Client: What is the target, and where does the binder sit?

Consultant: It is a bacterial DUF4926 domain-containing protein. The site is a set of strands and adjoining loops, mixing hydrophobic side chains with glutamates. All structures and outcomes here are computed predictions, not measurements.

Client: The target sequence is: MNEFDVVKAKRDLSSKVFKNCIGTIVMIYEKPRLGYEVEFINEMGETIELLTVKPQDVSLYQRYSRNKF

The starting design, a helical minibinder, is: MSARIRLAQYVDRLRAEAIKSALAGAPDGPSEEQRAEAKSVFLRELEREVGDLLTRAEIDRRIRQMDILFDRAAERRREAQ

Backbone model:
């Protein structure tokens, strides 16, 4: 998974972010170990939580394309 | 819906590029002035690339999040020592 990919939580990650919640990878941290900063959103597109997660906590939902829309 | 997701992804890339540039120029963490410059860079790129396709609320949220992202990047730098 890469920066700006849309991802889905594979399990409950916090008191606000549950399994299947959708979010966007907004930053990647490579050290001390790989971590994703994910902005999780609700069905209305509003931010639930910015959360640092492990790669195994999320799965790819929609790949980022660098083409302008 | 797909176009809206791609727009948001592109906007988030512009923000990340501004943040990374500021972090690269500030090994001890960016000052308040350096953070403000990164926000200005992001806003200029937004206006140039997407014009008025985002609401003010969407823009303001992303700007507020930049300070959170700077703080978390600083924490990760300390953990990497």
């Amino acid at each position: 998974m890469n920066e700006f990919d849309v991802v889905k939580a594979k399990r409950d990650l916090s008191s606000k972010v549950f399994k299947n919640c959708i979010g966007t990878i907004v930053m990647i941290y490579e050290k001390p170990r790989l971590g994703y900063e994910v902005e999780f959103i609700n069905e209305m597109g509003e931010t639930i939580e910015l959360l640092t997660v492990k790669p195994q906590d999320v799965s790819l939902y929609q790949r980022y394309s660098r083409n302008k829309f | 819906m797909s176009a809206r997701i791609r727009l948001a992804q592109y906007v988030d890339r512009l923000r990340a590029e501004a943040i990374k540039s500021a972090l690269a120029g500030a090994p001890d963490g960016p000052s308040e002035e350096q953070r403000a410059e990164a926000k200005s860079v992001f806003l200029r790129e937004l206006e140039r690339e997407v014009g008025d396709l985002l609401t003010r609320a969407e823009i303001d949220r992303r700007i507020r999040q930049m300070d959170i992202l700077f703080d978390r990047a600083a924490e990760r730098r300390r953990e990497a020592q």

What does the replacement K20F do to the binder?

Consultant: It ranks lower, so Lys20 stays. The lysine in helix 1 forms a salt bridge with target Glu3 and lies against target Met27. Phenylalanine reaches both but cannot pair with a charge, and binder Gln9 also loses its contacts. Either loss may matter.

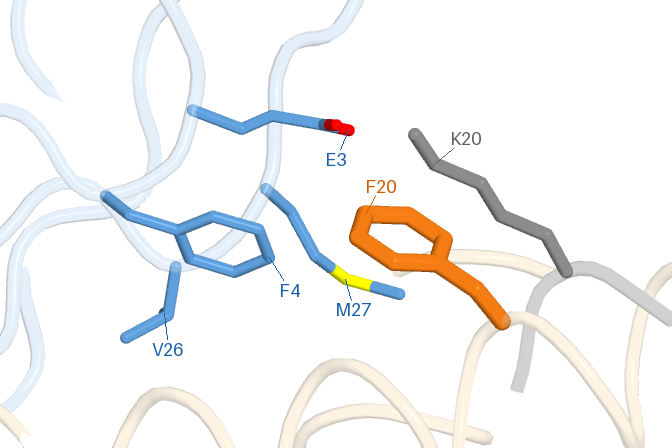
K20F beside target Glu3, Phe4 and Met27, with the old side chain gray, the new one orange and target residues blue. Dashes in these pictures mark polar contacts in a single prediction; the text follows the consensus of the predictions, so the two can differ.

Client: What about R6Y, Q9F, R13Y and L69F?

Consultant: That variant ranks far lower, with no reliable placement on the target. Originally, binder Gln9 hydrogen-bonds to the backbone of target Phe4, Arg13 lies against target Phe4 and Tyr64, and Leu69 meets target Met27 and Glu37. Arg6 has no stable partner. The added rings may crowd the interface, but none can be blamed individually.

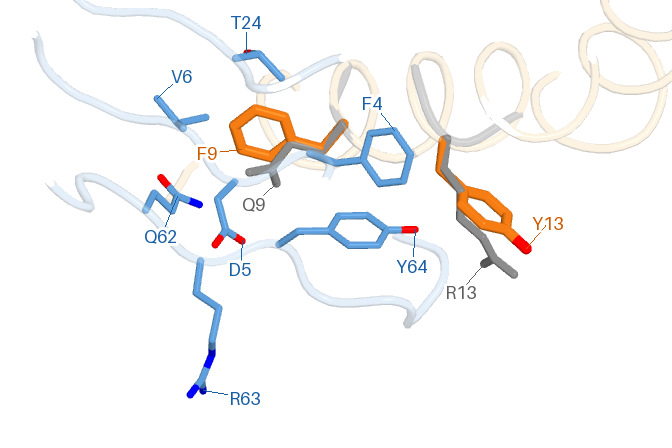
Q9F and R13Y overlaid on the earlier pose, near target Phe4, Gln62 and Tyr64.

Client: And R4M, A57R, E58Q and Q65N?

Consultant: This ranks higher, and all four carry forward. The pose shifts. Binder Met4 rests against target Ile41 and Gly45, where arginine had no lasting contact. In helix 3, Gln58 newly hydrogen-bonds to the backbone of target Met44 and Gly45, while Arg57 grazes target Glu46. Asn65 keeps glutamine's hydrogen bond to target Glu39 and its contact with Leu50. Trading negative charge for positive may suit this acidic loop, though the credit belongs to the group.

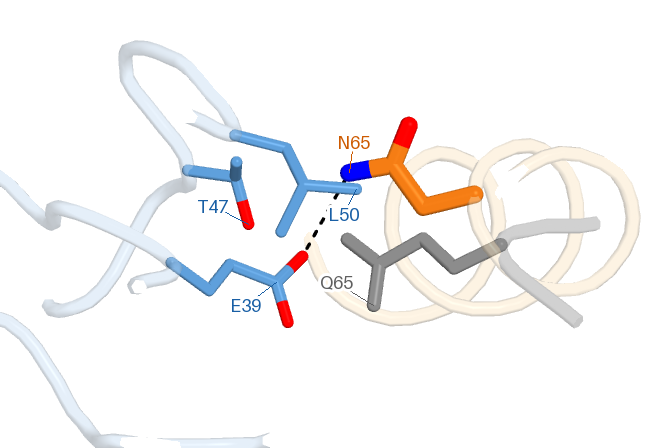
Q65N among target Glu39, Thr47 and Leu50.

Client: How do M1H, M4V, A16G and E79D fare?

Consultant: They rank about level with the best design so far and are not kept. Binder His1 only brushes target Tyr61, Val4 skims the target loop around Met44, and Gly16 scarcely reaches target Phe4. Asp79 loses a faint contact with target Lys31. The thinner packing appears tolerable.

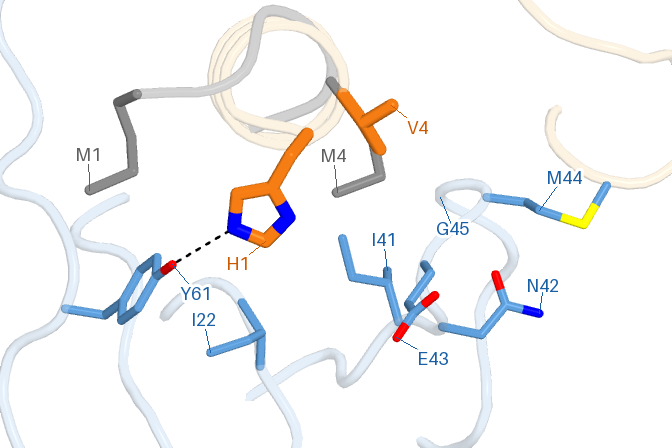
M4V and M1H near target Ile41, Met44, Gly45 and Tyr61.

Client: What happens with R6N, A16I, R62K and L69N?

Consultant: The variant ranks far lower, despite new contacts. Binder Asn6 hydrogen-bonds to target Gln62, Ile16 extends to target Val26 and Met27, and Lys62 forms a salt bridge with target Glu39. However, polar Asn69 gives up leucine's hydrophobic contact with target Met27, and binder Gln9 and Asp12 lose hydrogen bonds. Those losses may outweigh the gains.

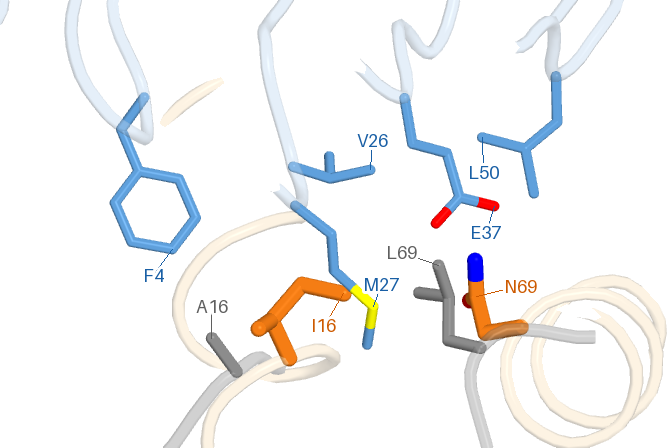
L69N and A16I beside target Phe4, Val26, Met27 and Leu50.

Client: And M4N, Q58K, R62T and I68M?

Consultant: These rank far lower too. Binder Asn4 and Thr62 have no stable partners, Lys58 loses glutamine's backbone hydrogen bonds to target Met44 and Gly45, and Met68 only grazes target Leu50. Loosening both helices from the same target loop is a plausible cause.

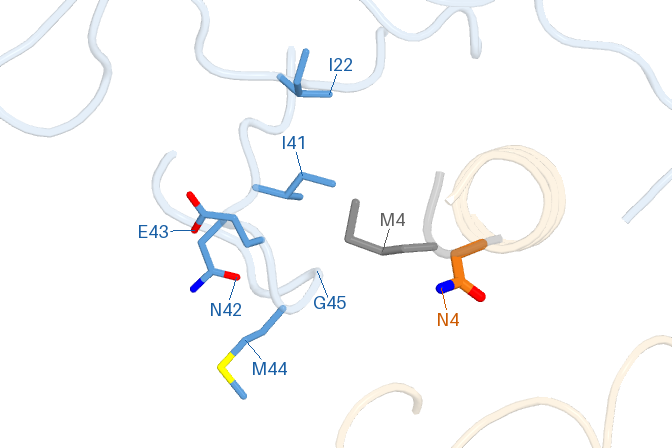
M4N near target Ile41, Met44 and Gly45.

Client: What comes of I5K, Q9L, D12Y and R15N?

Consultant: They rank far lower, and the pose is uncertain. In the best design so far, binder Ile5 nestles among target Val6, Ile22, Tyr61 and Gln62. Binder Gln9 hydrogen-bonds to target Phe4 and Gln62, Asp12 to target Thr24, and Arg15 pairs with target Glu39. The variant puts a charge into a largely hydrophobic patch and changes those polar partners, so several causes are possible.

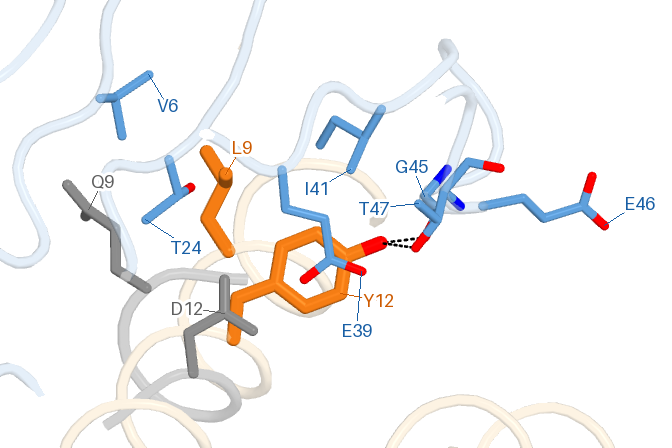
D12Y and Q9L near target Val6, Thr24 and Glu39.

Client: How about M1Q, I5L, D12N and S21Q?

Consultant: The ranking is essentially unchanged, and none is adopted. Binder Leu5 keeps isoleucine's partners except target Ile22. Asn12 retains the hydrogen bond to target Thr24 without aspartate's negative charge near target Glu39, yet the group gains nothing. Binder Gln1 just brushes target Tyr61, and position 21 stays clear of the target.

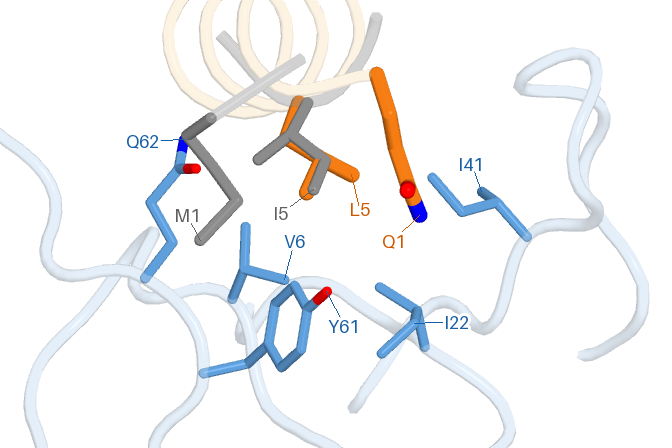
I5L and M1Q by target Val6, Ile22, Tyr61 and Gln62.

Client: What of R15Y, R57A, R76K and E79D?

Consultant: That combination ranks lower. Binder Tyr15 replaces the salt bridge to target Glu39 with a hydrogen bond, and Ala57 loses a light contact with target Glu46. Lys76 still lies against target Tyr29, while Asp79 remains marginal. Removing positive charge beside target glutamates may be the cost.

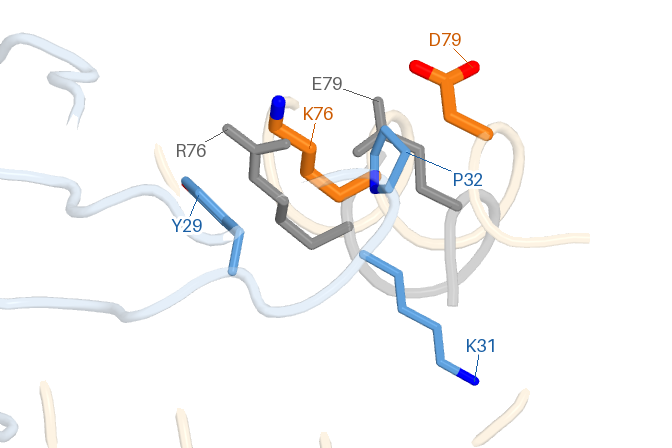
R76K and E79D near target Tyr29, Lys31 and Pro32, with the old binder overlaid on the new pose.

Client: And R13N, R15E, R72E and R76N?

Consultant: This ranks far lower, with no dependable pose. Binder Arg15 and Arg72 form salt bridges with target Glu39 and Glu37, so glutamates there would probably be repelled. Binder Arg13 lies along target Phe4 and Tyr64, and Arg76 along target Tyr29, rings that the shorter asparagines may not reach.

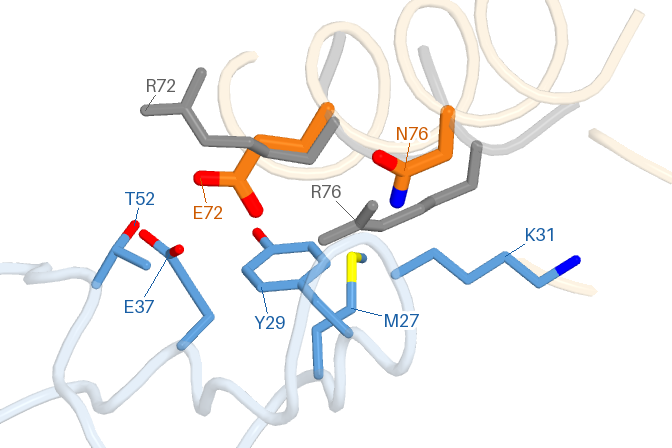
R72E and R76N overlaid on the earlier pose, near target Met27, Tyr29 and Glu37.

Client: What does M1Q do alone?

Consultant: It ranks higher and joins the best design so far. Methionine at the binder's tip rests on target Tyr61 and Gln62, whereas glutamine only grazes Tyr61, and binder Arg6 gains contact with target Phe69. These contacts don't clearly explain the gain, which was absent when M1Q came with other replacements.

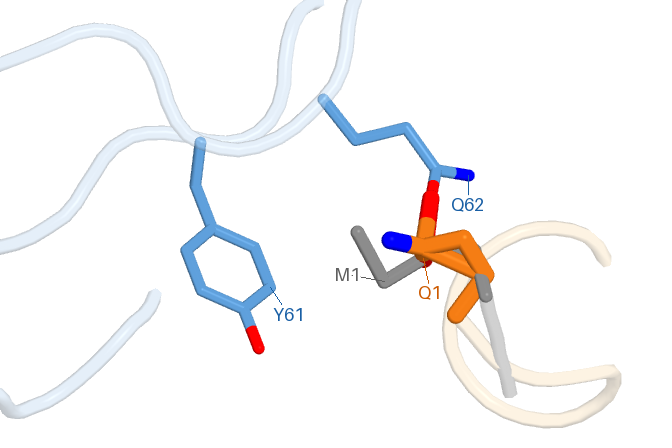
M1Q beside target Tyr61 and Gln62.

Client: How do R62N, R72A, A73S and E79Q compare?

Consultant: They rank far lower. Binder Ala72 loses the salt bridge to target Glu37 and hardly reaches target Tyr29. Asn62 drops arginine's light contacts around target Glu39 and Thr47, while Ser73 and Gln79 touch little. The lost salt bridge is a reasonable suspect, but binder Ile5 and Gln9 also lose contacts.

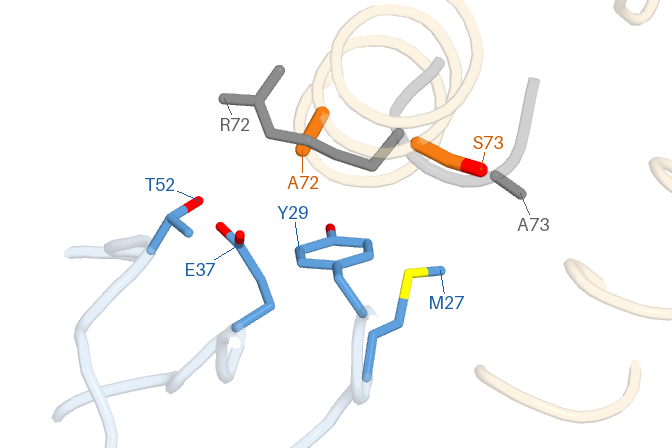
R72A and A73S near target Met27, Tyr29 and Glu37.

Client: And I5L alone?

Consultant: It ranks about the same, so binder Ile5 stays. Leucine again misses target Ile22 but keeps Val6, Tyr61 and Gln62. This patch seems to accept either branched hydrophobic side chain.

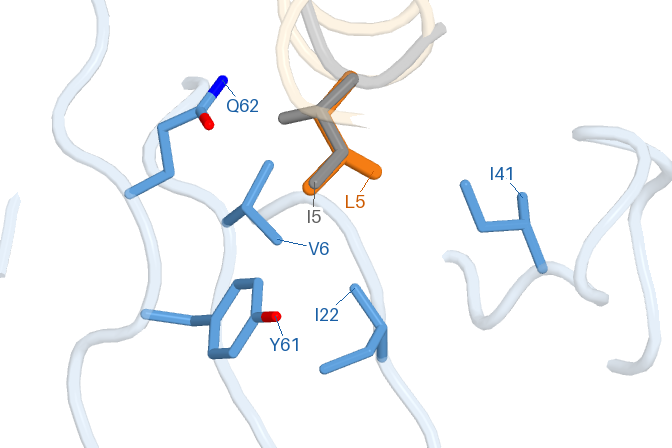
I5L among target Val6, Ile22, Tyr61 and Gln62.

Client: What about A8I, A36R, V50L and I68T?

Consultant: The variant ranks higher, and all four are kept. Binder Ile8 settles against target Ile41, which alanine hardly reached, and Thr68 preserves the contact with target Leu50. Arg36 and Leu50 in binder helix 2 make no lasting target contact. Binder Arg62 and Arg72 gain hydrogen bonds to target Gly45 and Thr52. Fuller hydrophobic packing at position 8 may help, though no variant isolates it.

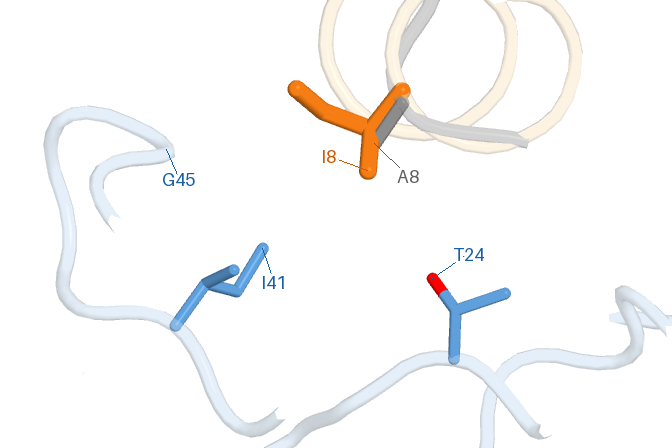
A8I near target Thr24, Ile41 and Gly45.

Client: What does R57E do?

Consultant: It ranks lower and is dropped. Binder Arg57 now forms a salt bridge with target Glu46, and glutamate puts a like charge there instead. Binder Ala73 and Arg76 also leave target Met27. A preference for positive charge at 57 fits both this and the earlier alanine variant.

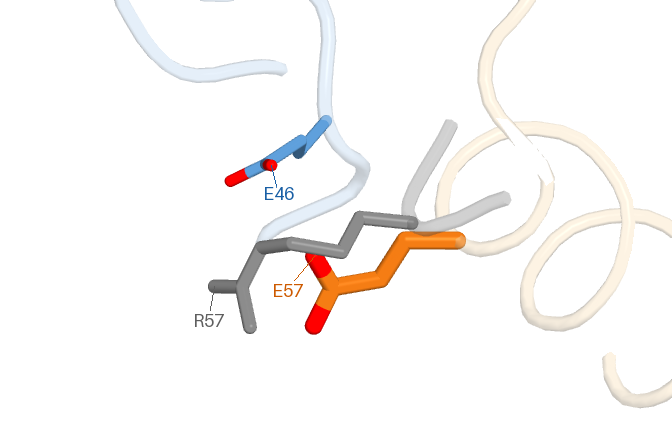
R57E beside target Glu46.

Client: And R61Q?

Consultant: That also ranks lower. Binder Arg61 lies against target Thr47 and hydrogen-bonds to the backbone of Ile48. Glutamine bonds to the Thr47 backbone instead, and binder Met4 loses target Met44 and Gly45. Arginine's reach or charge may hold the binder better against this loop.

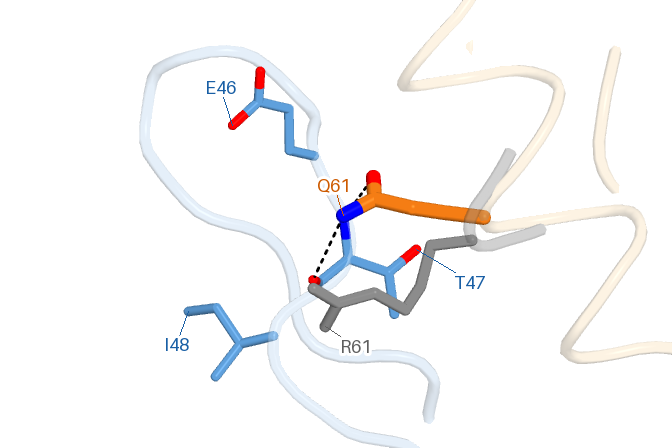
R61Q near target Glu46, Thr47 and Ile48.

Client: Which design is best overall?

Consultant: The one carrying M1Q, R4M, A8I, A36R, V50L, A57R, E58Q, Q65N and I68T. It ranks far higher than the start, with a confidently predicted interface.

Its sequence is: QSAMIRLIQYVDRLRAEAIKSALAGAPDGPSEEQRREAKSVFLRELERELGDLLTRRQIDRRIRNMDTLFDRAAERRREAQ

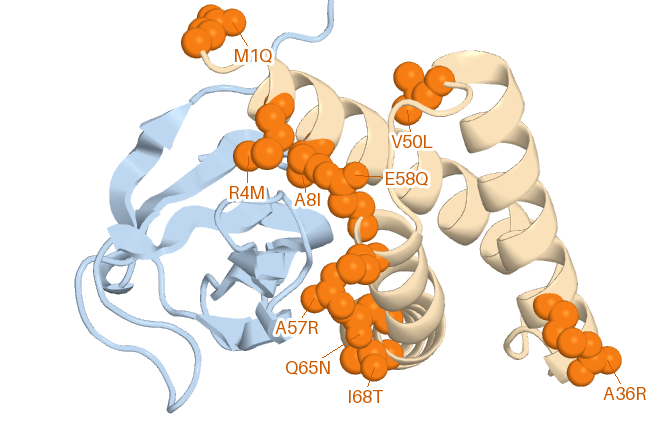
The final complex, with the target pale blue, the binder pale orange and side chains that differ from the start as orange spheres.

Client: So what does this target want from a binder?

Consultant: The predictions favor hydrophobic contacts framed by arginines and hydrogen bonds. On binder helix 1, that means isoleucine or leucine at 5 for the patch around target Val6, and probably isoleucine at 8 for target Ile41. Gln9 bonds to the target backbone, aspartate or asparagine at 12 to target Thr24, and Arg13 lies along target Phe4 and Tyr64. Binder position 1 does well with glutamine, and position 4 takes methionine or valine.

On helix 3, binder Gln58, Arg61 and Arg62 bond to the target backbone between Met44 and Ile48, Asn65 bonds to target Glu39, Leu69 covers target Met27 and Leu50, and Arg76 meets target Tyr29. Binder arginines at 15, 57 and 72 pair with target Glu39, Glu46 and Glu37.

The predictions argue against removing or reversing those charges, shortening binder Arg61, or putting phenylalanine at 20. Replacing binder Gln9, Arg13, Arg62 or Leu69 also looks risky, although those positions change only in groups.